The starting design is a 64-residue minibinder with two helices. The first lies across the strands of its target, the actinomycete lipoprotein LpqN, and against a neighboring helix. The second reaches the end of that target helix and a nearby loop.

Target sequence: MAKSVEYPSAKFPGPPRITIEVPDDWETLTVPGVQVAVAEPRVEGQFRANVVVTVQRFGADFTLEAARAGLDQRKAALPELEELGTGEIEVEGTTWIASEYGYTQPGRPTVVQAARYAVMDRGGVATDVLEVVGSCGAESADDQIETVRTIQDSVSVQLD

Starting design: VDLTDEQFDQFFDMGLRNQAANAYIQGEDGPLGRKEAEKVAEEFRKRPEPVRERRRAEQAAARQ

Computed backbone of the complex, before any changes:
């Protein structure tokens, strides 16, 4: 006897449906390995501000606290890390881990990142983590970080 | 909360994909150039190893 196994289904939930609102002049980019990539128009010689969205499925036992620990360990691996602030924010009833920090690779410009993580239970069978990272060059971050945060605030997620 | 090795690797990989994408975005006409962007991405792929070594040492010490 054979049986049908389906994806998506209750046992194998479909990926989160993600919507993001960006300024009209920002470009969408196809980048392998990520779900969404958007960036400001190119200006020669200038760091290109961007927002990148990734999704990772974990086992059902993965928690918000595990994501926080993972974020801490990833930041600890960054060269010349400068913490700017970490906390939790509520967006339309969803709790996100939010962290802003700078890092500097030797011989390269300092990058400022705003990272957000939503940890989403999928019917008890899996946990999906949505990572939204906005990046700015440190020289322009005062001007660009509010745009990045506004884009991050616009992210909405629909689960099946 | 302590991550399992698998959870650590999965979470780190998610972040590496995001960082590699940022480097890729800069490379075409940005301050890095494509070849340098590829080097930056490769460097990020090596970042987990010192953290993994520290985790293993802590686990070994706990077992005595």
């Amino acid at each position: 006897m054979a049986k049908s196994v389906e994806y998506p289904s209750a046992k194998f939930p479909g990926p989160p449906r993600i919507t993001i609102e960006v300024p009209d002049d920002w470009e969408t980019l196809t980048v392998p390995g990520v779900q969404v990539a958007v960036a400001e128009p190119r200006v020669e010689g200038q760091f290109r501000a961007n927002v990148v969205v990734t999704v990772q499925r974990f086992g059902a036992d993965f928690t918000l606290e595990a994501a926080r620990a993972g974020l801490d360990q990833r930041k600890a691996a960054l060269p010349e890390l400068e913490e700017l602030g970490t906390g939790e924010i509520e967006v339309e009833g969803t709790t996100w881990i939010a962290s802003e920090y700078g890092y500097t690779q030797p011989g390269r410009p300092t990058v400022v990142q705003a990272a957000r993580y939503a940890v989403m239970d999928r019917g008890g069978v899996a946990t999906d983590v949505l990572e939204v990272v906005g990046s700015c060059g440190a020289e322009s971050a005062d001007d660009q970080i509010e745009t990045v945060r506004t884009i991050q605030d616009s992210v909405s997620v629909q689960l099946d | 909360v302590d991550l399992t090795d698998e959870q650590f690797d999965q979470f780190f990989d998610m972040g590496l994909r995001n960082q590699a994408a940022n480097a890729y975005i800069q490379g075409e006409d940005g301050p890095l150039g494509r070849k340098e962007a590829e080097k930056v991405a490769e460097e990020f792929r090596k970042r987990p190893e010192p953290v993994r070594e520290r985790r293993r040492a802590e686990q070994a010490a706990a077992r005595q």

On the first helix, F11 sits among target F58, F62, L71 and Y117, while M14, N18, N22 and I25 follow the strands. On the second, E36 and E43 form salt bridges with target R108. All structures and outcomes here are computed, and none comes from a binding experiment. Each candidate edits the baseline, the best binder design so far.

What does K39R do in the second helix?

Result: The prediction is essentially unchanged, and the baseline stays. The lysine only grazes target R108, and the arginine finds no lasting partner.

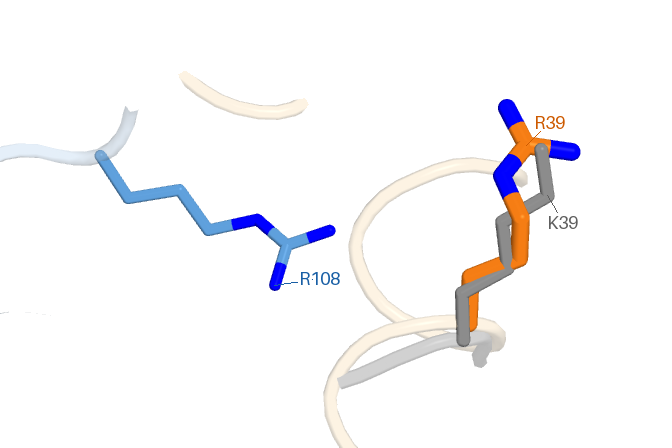
K39R is shown near target R108, with the old side chain gray, the new one orange and the target's residues blue. Throughout, dashed lines are the polar contacts of just the one model drawn; the description keeps to bonds found in a majority of the models.

How do R55M and A62R fare, further along that helix?

Result: The calculation favors the pair, which joins the baseline. R55 merely brushes target Q73, and neither new residue holds a steady contact. Elsewhere, binder V51 gains target A77, while binder N18 loses target V52 and E131. These shifts do not clearly explain the gain.

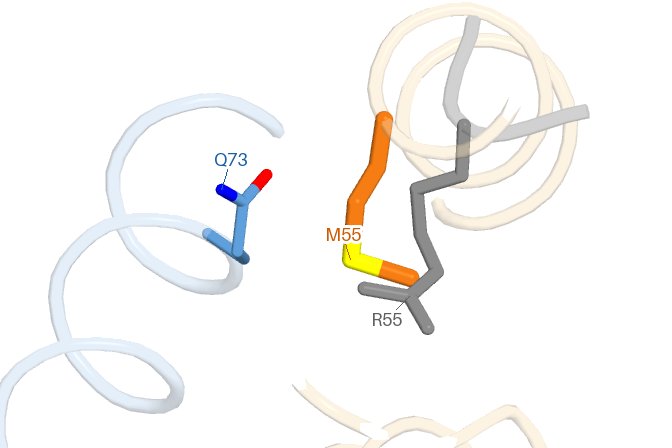
R55M is shown beside target Q73.

What follows from F11V with E43Q?

Result: This is a predicted loss, and both edits are dropped. Valine keeps target F58, F62 and G70 but no longer reaches A67, L71, R74 or Y117. Q43 gives up the hydrogen bond to target Q105 and the salt bridge to R108. An underfilled pocket is a plausible cause, although the edits are not separated.

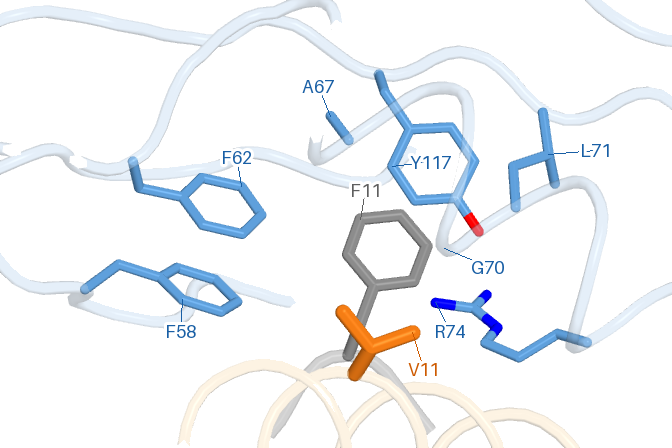
F11V is shown among target F58, F62, L71, R74 and Y117.

How does Q7P with E43A compare with the baseline?

Result: The candidate is strongly disfavored by the calculation and discarded. No reliable placement on the target emerges, so new contacts cannot be described. Previously, Q7 rests on target F62, and E43 engages target Q105 and R108. Proline lacks a backbone amide hydrogen and may disturb the first helix, but either edit could contribute.

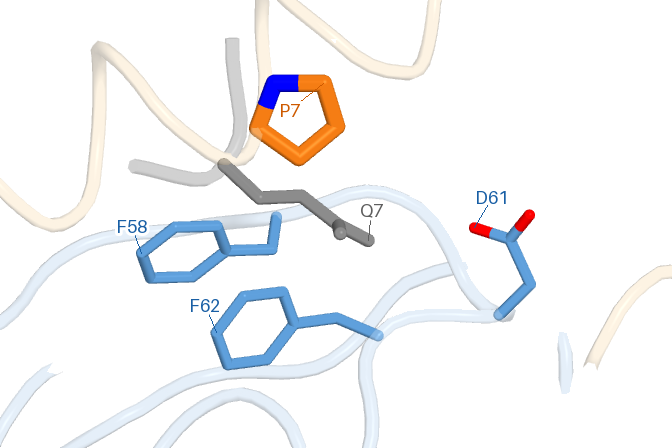
Q7P is shown with target F58, D61 and F62.

What happens with N18T in the first helix and G27K in the loop after it?

Result: A predicted gain makes this the baseline. T18 keeps the packing against target V133 and adds a hydrogen bond to E131. Position 27 bonds to target R42 through its backbone both before and after. Binder Q19 and I25 also gain packing on target Y103 and V31, respectively, suggesting a closer fit for the helix.

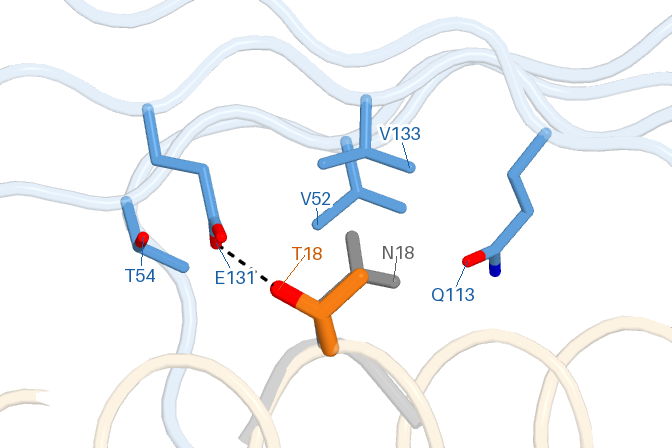
N18T is shown facing target V52, E131 and V133.

What is the effect of F11M with P48K?

Result: The calculation favors this candidate, and both edits carry forward. M11 retains target F58, F62, A67 and G70 while giving up L71, R74 and Y117. Position 48 has no steady target contact either way. Binder M14 trades target Y117 for T54 and V55, so a flexible methionine at 11 may let the helix settle differently, though its effect is not isolated.

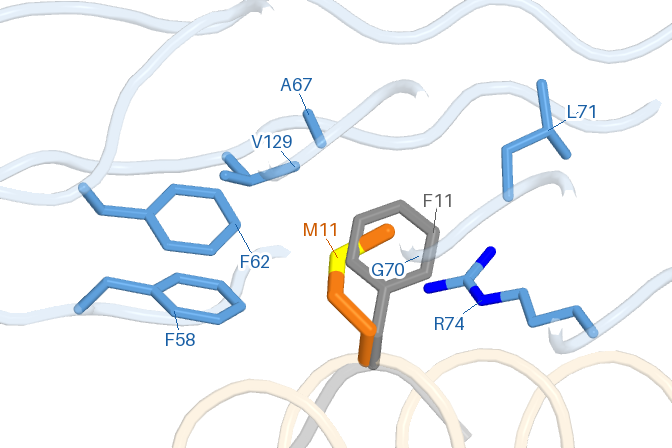
F11M is shown among target F58, F62, A67 and G70.

Where do R17M and E43M leave the design?

Result: It stays about level, and neither is kept. M17 still touches target G33 but loses the hydrogen bond to Q56. M43 rests against target Q105 without the former hydrogen bond or the R108 salt bridge. These polar links appear dispensable here, which cautions against blaming position 43 alone for the earlier losses.

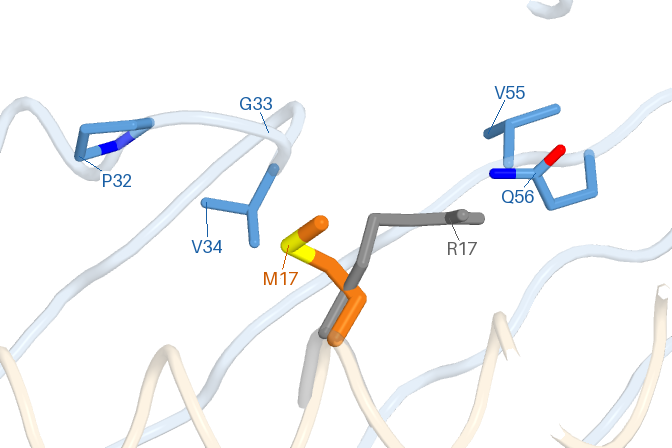
R17M is shown near target G33 and Q56.

How does the calculation treat Q10K with M14E?

Result: It shows no clear preference, so the baseline stands. K10 preserves the contacts with target R57 and F58 and adds a backbone hydrogen bond to Q56. E14 bonds to target T54 but brings negative charge close to E131, which loses its bond to binder T18. These effects may cancel.

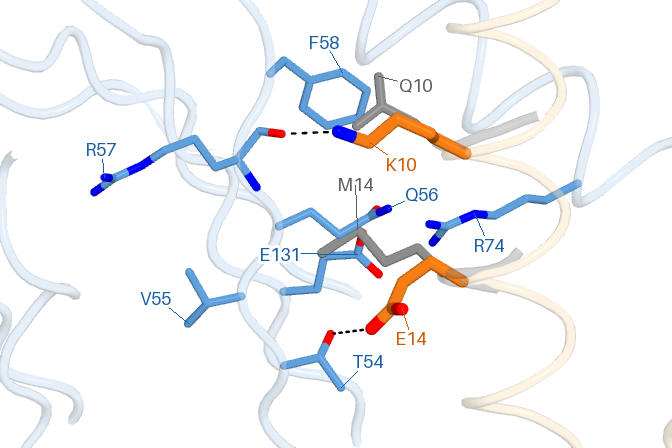
M14E and Q10K are shown with target T54, Q56, R57, F58 and E131.

What comes of L3M with Q19E?

Result: There is little predicted change, and the pair is set aside. M3 adds target G70 to its neighbors A66 and A69. E19 keeps the hydrogen bonds to target Y103 and Q113, touches L78 and forms a salt bridge with R74. The cost of stripping water from the charges may offset that attraction.

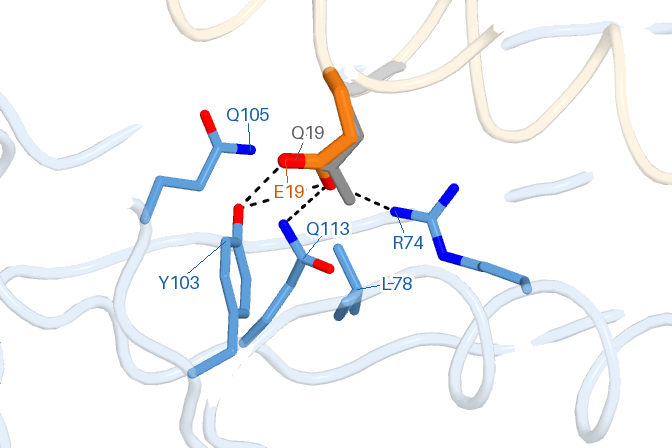
Q19E is shown among target R74, L78, Y103 and Q113.

What if Q7Y accompanies the reversal T18N?

Result: The prediction is about even, leaving the baseline in place. Y7 extends beyond target F62 to F58 and D61, with hydrogen bonds to D61 and the G59 backbone. N18 bonds to target Q113 instead of E131. Threonine at 18 therefore does not look essential in this setting.

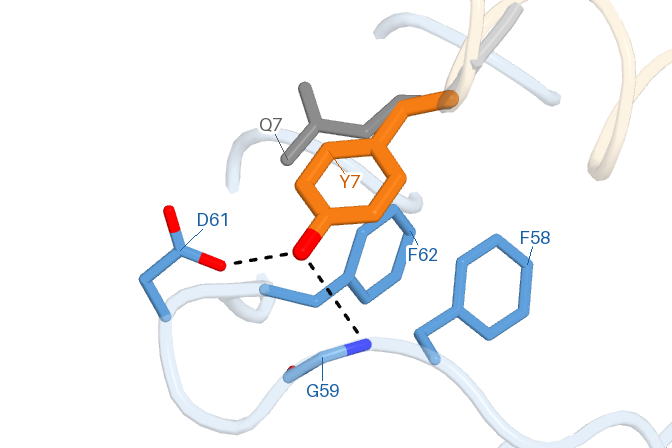
Q7Y is shown with target F58, G59, D61 and F62.

How does Q7Y fare alongside V1Y?

Result: The calculation is again indifferent, and neither edit is adopted. Y7 makes the same added contacts, and Y1 reaches target A69 as well as E65 and A66. More contact at this end of the binder brings no evident benefit.

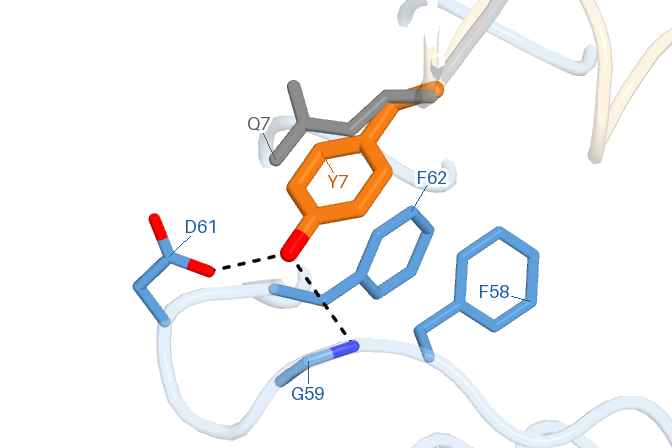
Q7Y is shown beside target F58, G59, D61 and F62.

What do M11Y and R47K do together?

Result: They roughly match the baseline and are not retained. Y11 keeps methionine's packing partners, adds target R74 and bonds to the A67 backbone. Binder K47 holds on to target A77 but loses P79. The pocket around position 11 seems able to house an aromatic ring as well as a flexible chain.

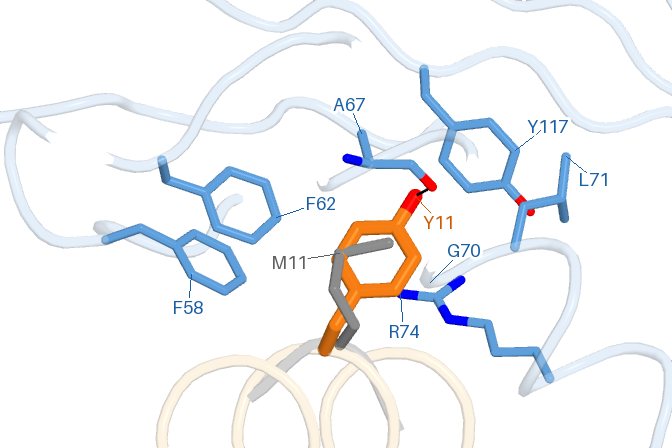
M11Y is shown among target F58, F62, A67, G70 and R74.

Does Q10E with F44L change the prediction?

Result: Hardly at all, so the baseline remains. E10 stays on target F58, exchanging a hydrogen bond to the R57 backbone for one to Q56. Position 44 moves from target A77 and L78 to P79 and Q105, apparently a comparable trade.

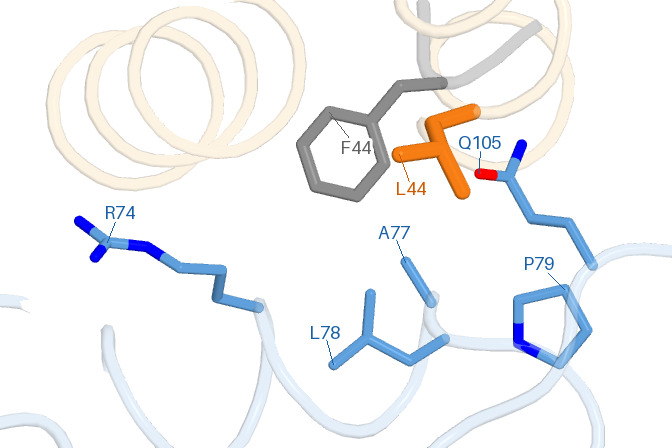
F44L is shown near target A77, L78, P79 and Q105.

What does N22V do on its own?

Result: It gives a predicted gain and enters the baseline. Asparagine's hydrogen bond to target N50 gives way to valine packing against target F47 and S135. Binder Q19 also gains target L78, and binder E28 gains target R42. A small nonpolar group probably suits the aromatic surface of F47 better than an amide does.

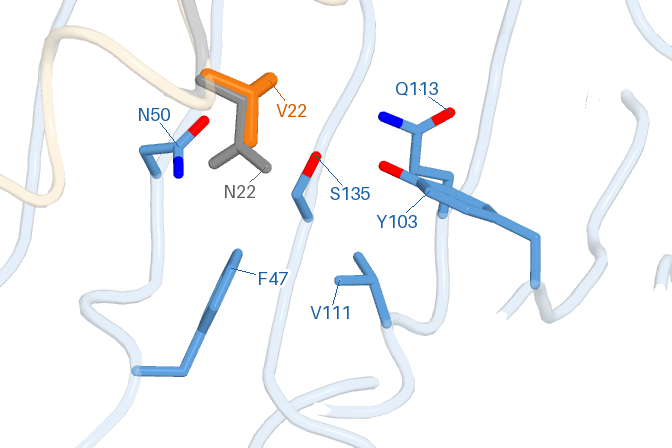
N22V is shown with target F47, N50 and S135.

How does I25L fare near the end of the first helix?

Result: The edit is neutral in the calculation and is left out. Leucine keeps target L29, V31 and N50 and its backbone bond to R42, but loses R48. This patch seems to tolerate either branching pattern.

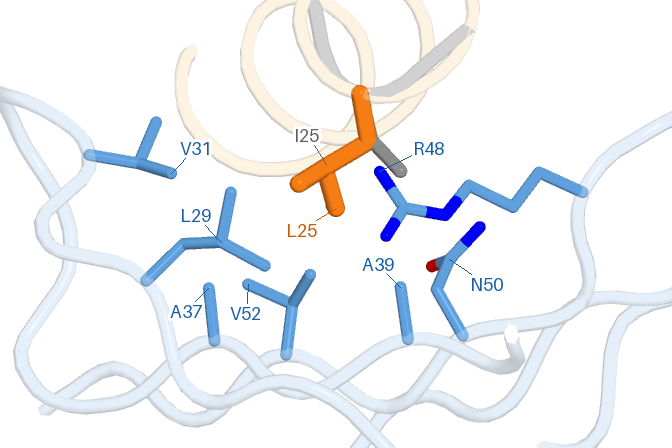
I25L is shown among target L29, V31, R48 and N50.

What about I25T at the same position?

Result: The prediction barely moves, and isoleucine stays. Threonine loses packing on target V31 and R48 but hydrogen bonds to N50 and, through its backbone, to R48. Binder V22 loses target F47 and S135, so the new polar bonds may be compensating for lost packing.

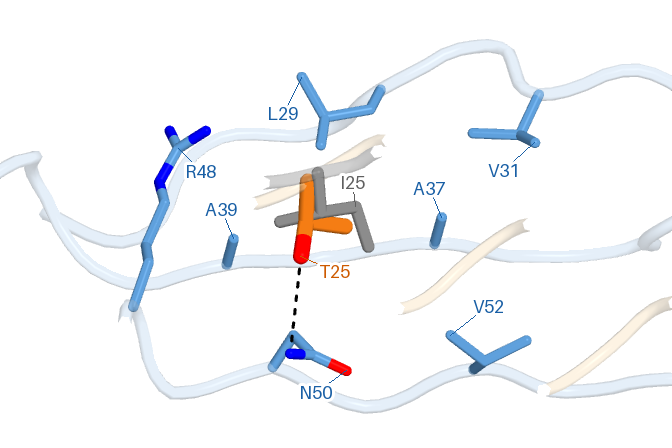
I25T is shown among target L29, V31, R48 and N50.

The best design overall is the N22V candidate, which also carries F11M, N18T, G27K, P48K, R55M and A62R. The calculation favors it over the start by a wide margin and models its interface with confidence.

Final design: VDLTDEQFDQMFDMGLRTQAAVAYIQKEDGPLGRKEAEKVAEEFRKRKEPVRERMRAEQAARRQ

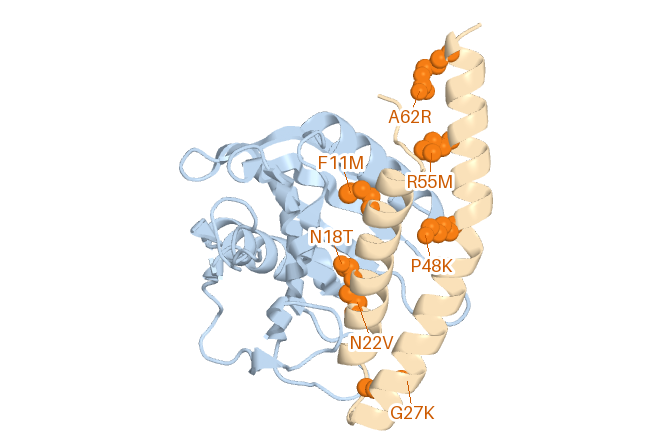
The final complex is shown with the target pale blue, the binder pale orange and the side chains that differ from the start as orange spheres.

Against LpqN, the predictions favor a binder whose first helix carries most of the interface. Position 11 suits a sizeable, largely nonpolar side chain, such as methionine or tyrosine, against target F58 and F62. Position 22 suits a small hydrophobic residue near target F47, with valine giving the only gain traced to a single edit. Between them, binder M14 covers the strands, though glutamate is tolerated alongside Q10K, and polar residues at 18 and 19 supply hydrogen bonds to target E131, Q113 and Y103. Position 25 accepts isoleucine, leucine or threonine.

The combinations to avoid are valine at 11 with E43Q and, above all, proline at 7 with E43A. The second helix's salt bridge from position 43 appears replaceable, and added aromatic contacts near the binder's N-terminus bring no predicted gain.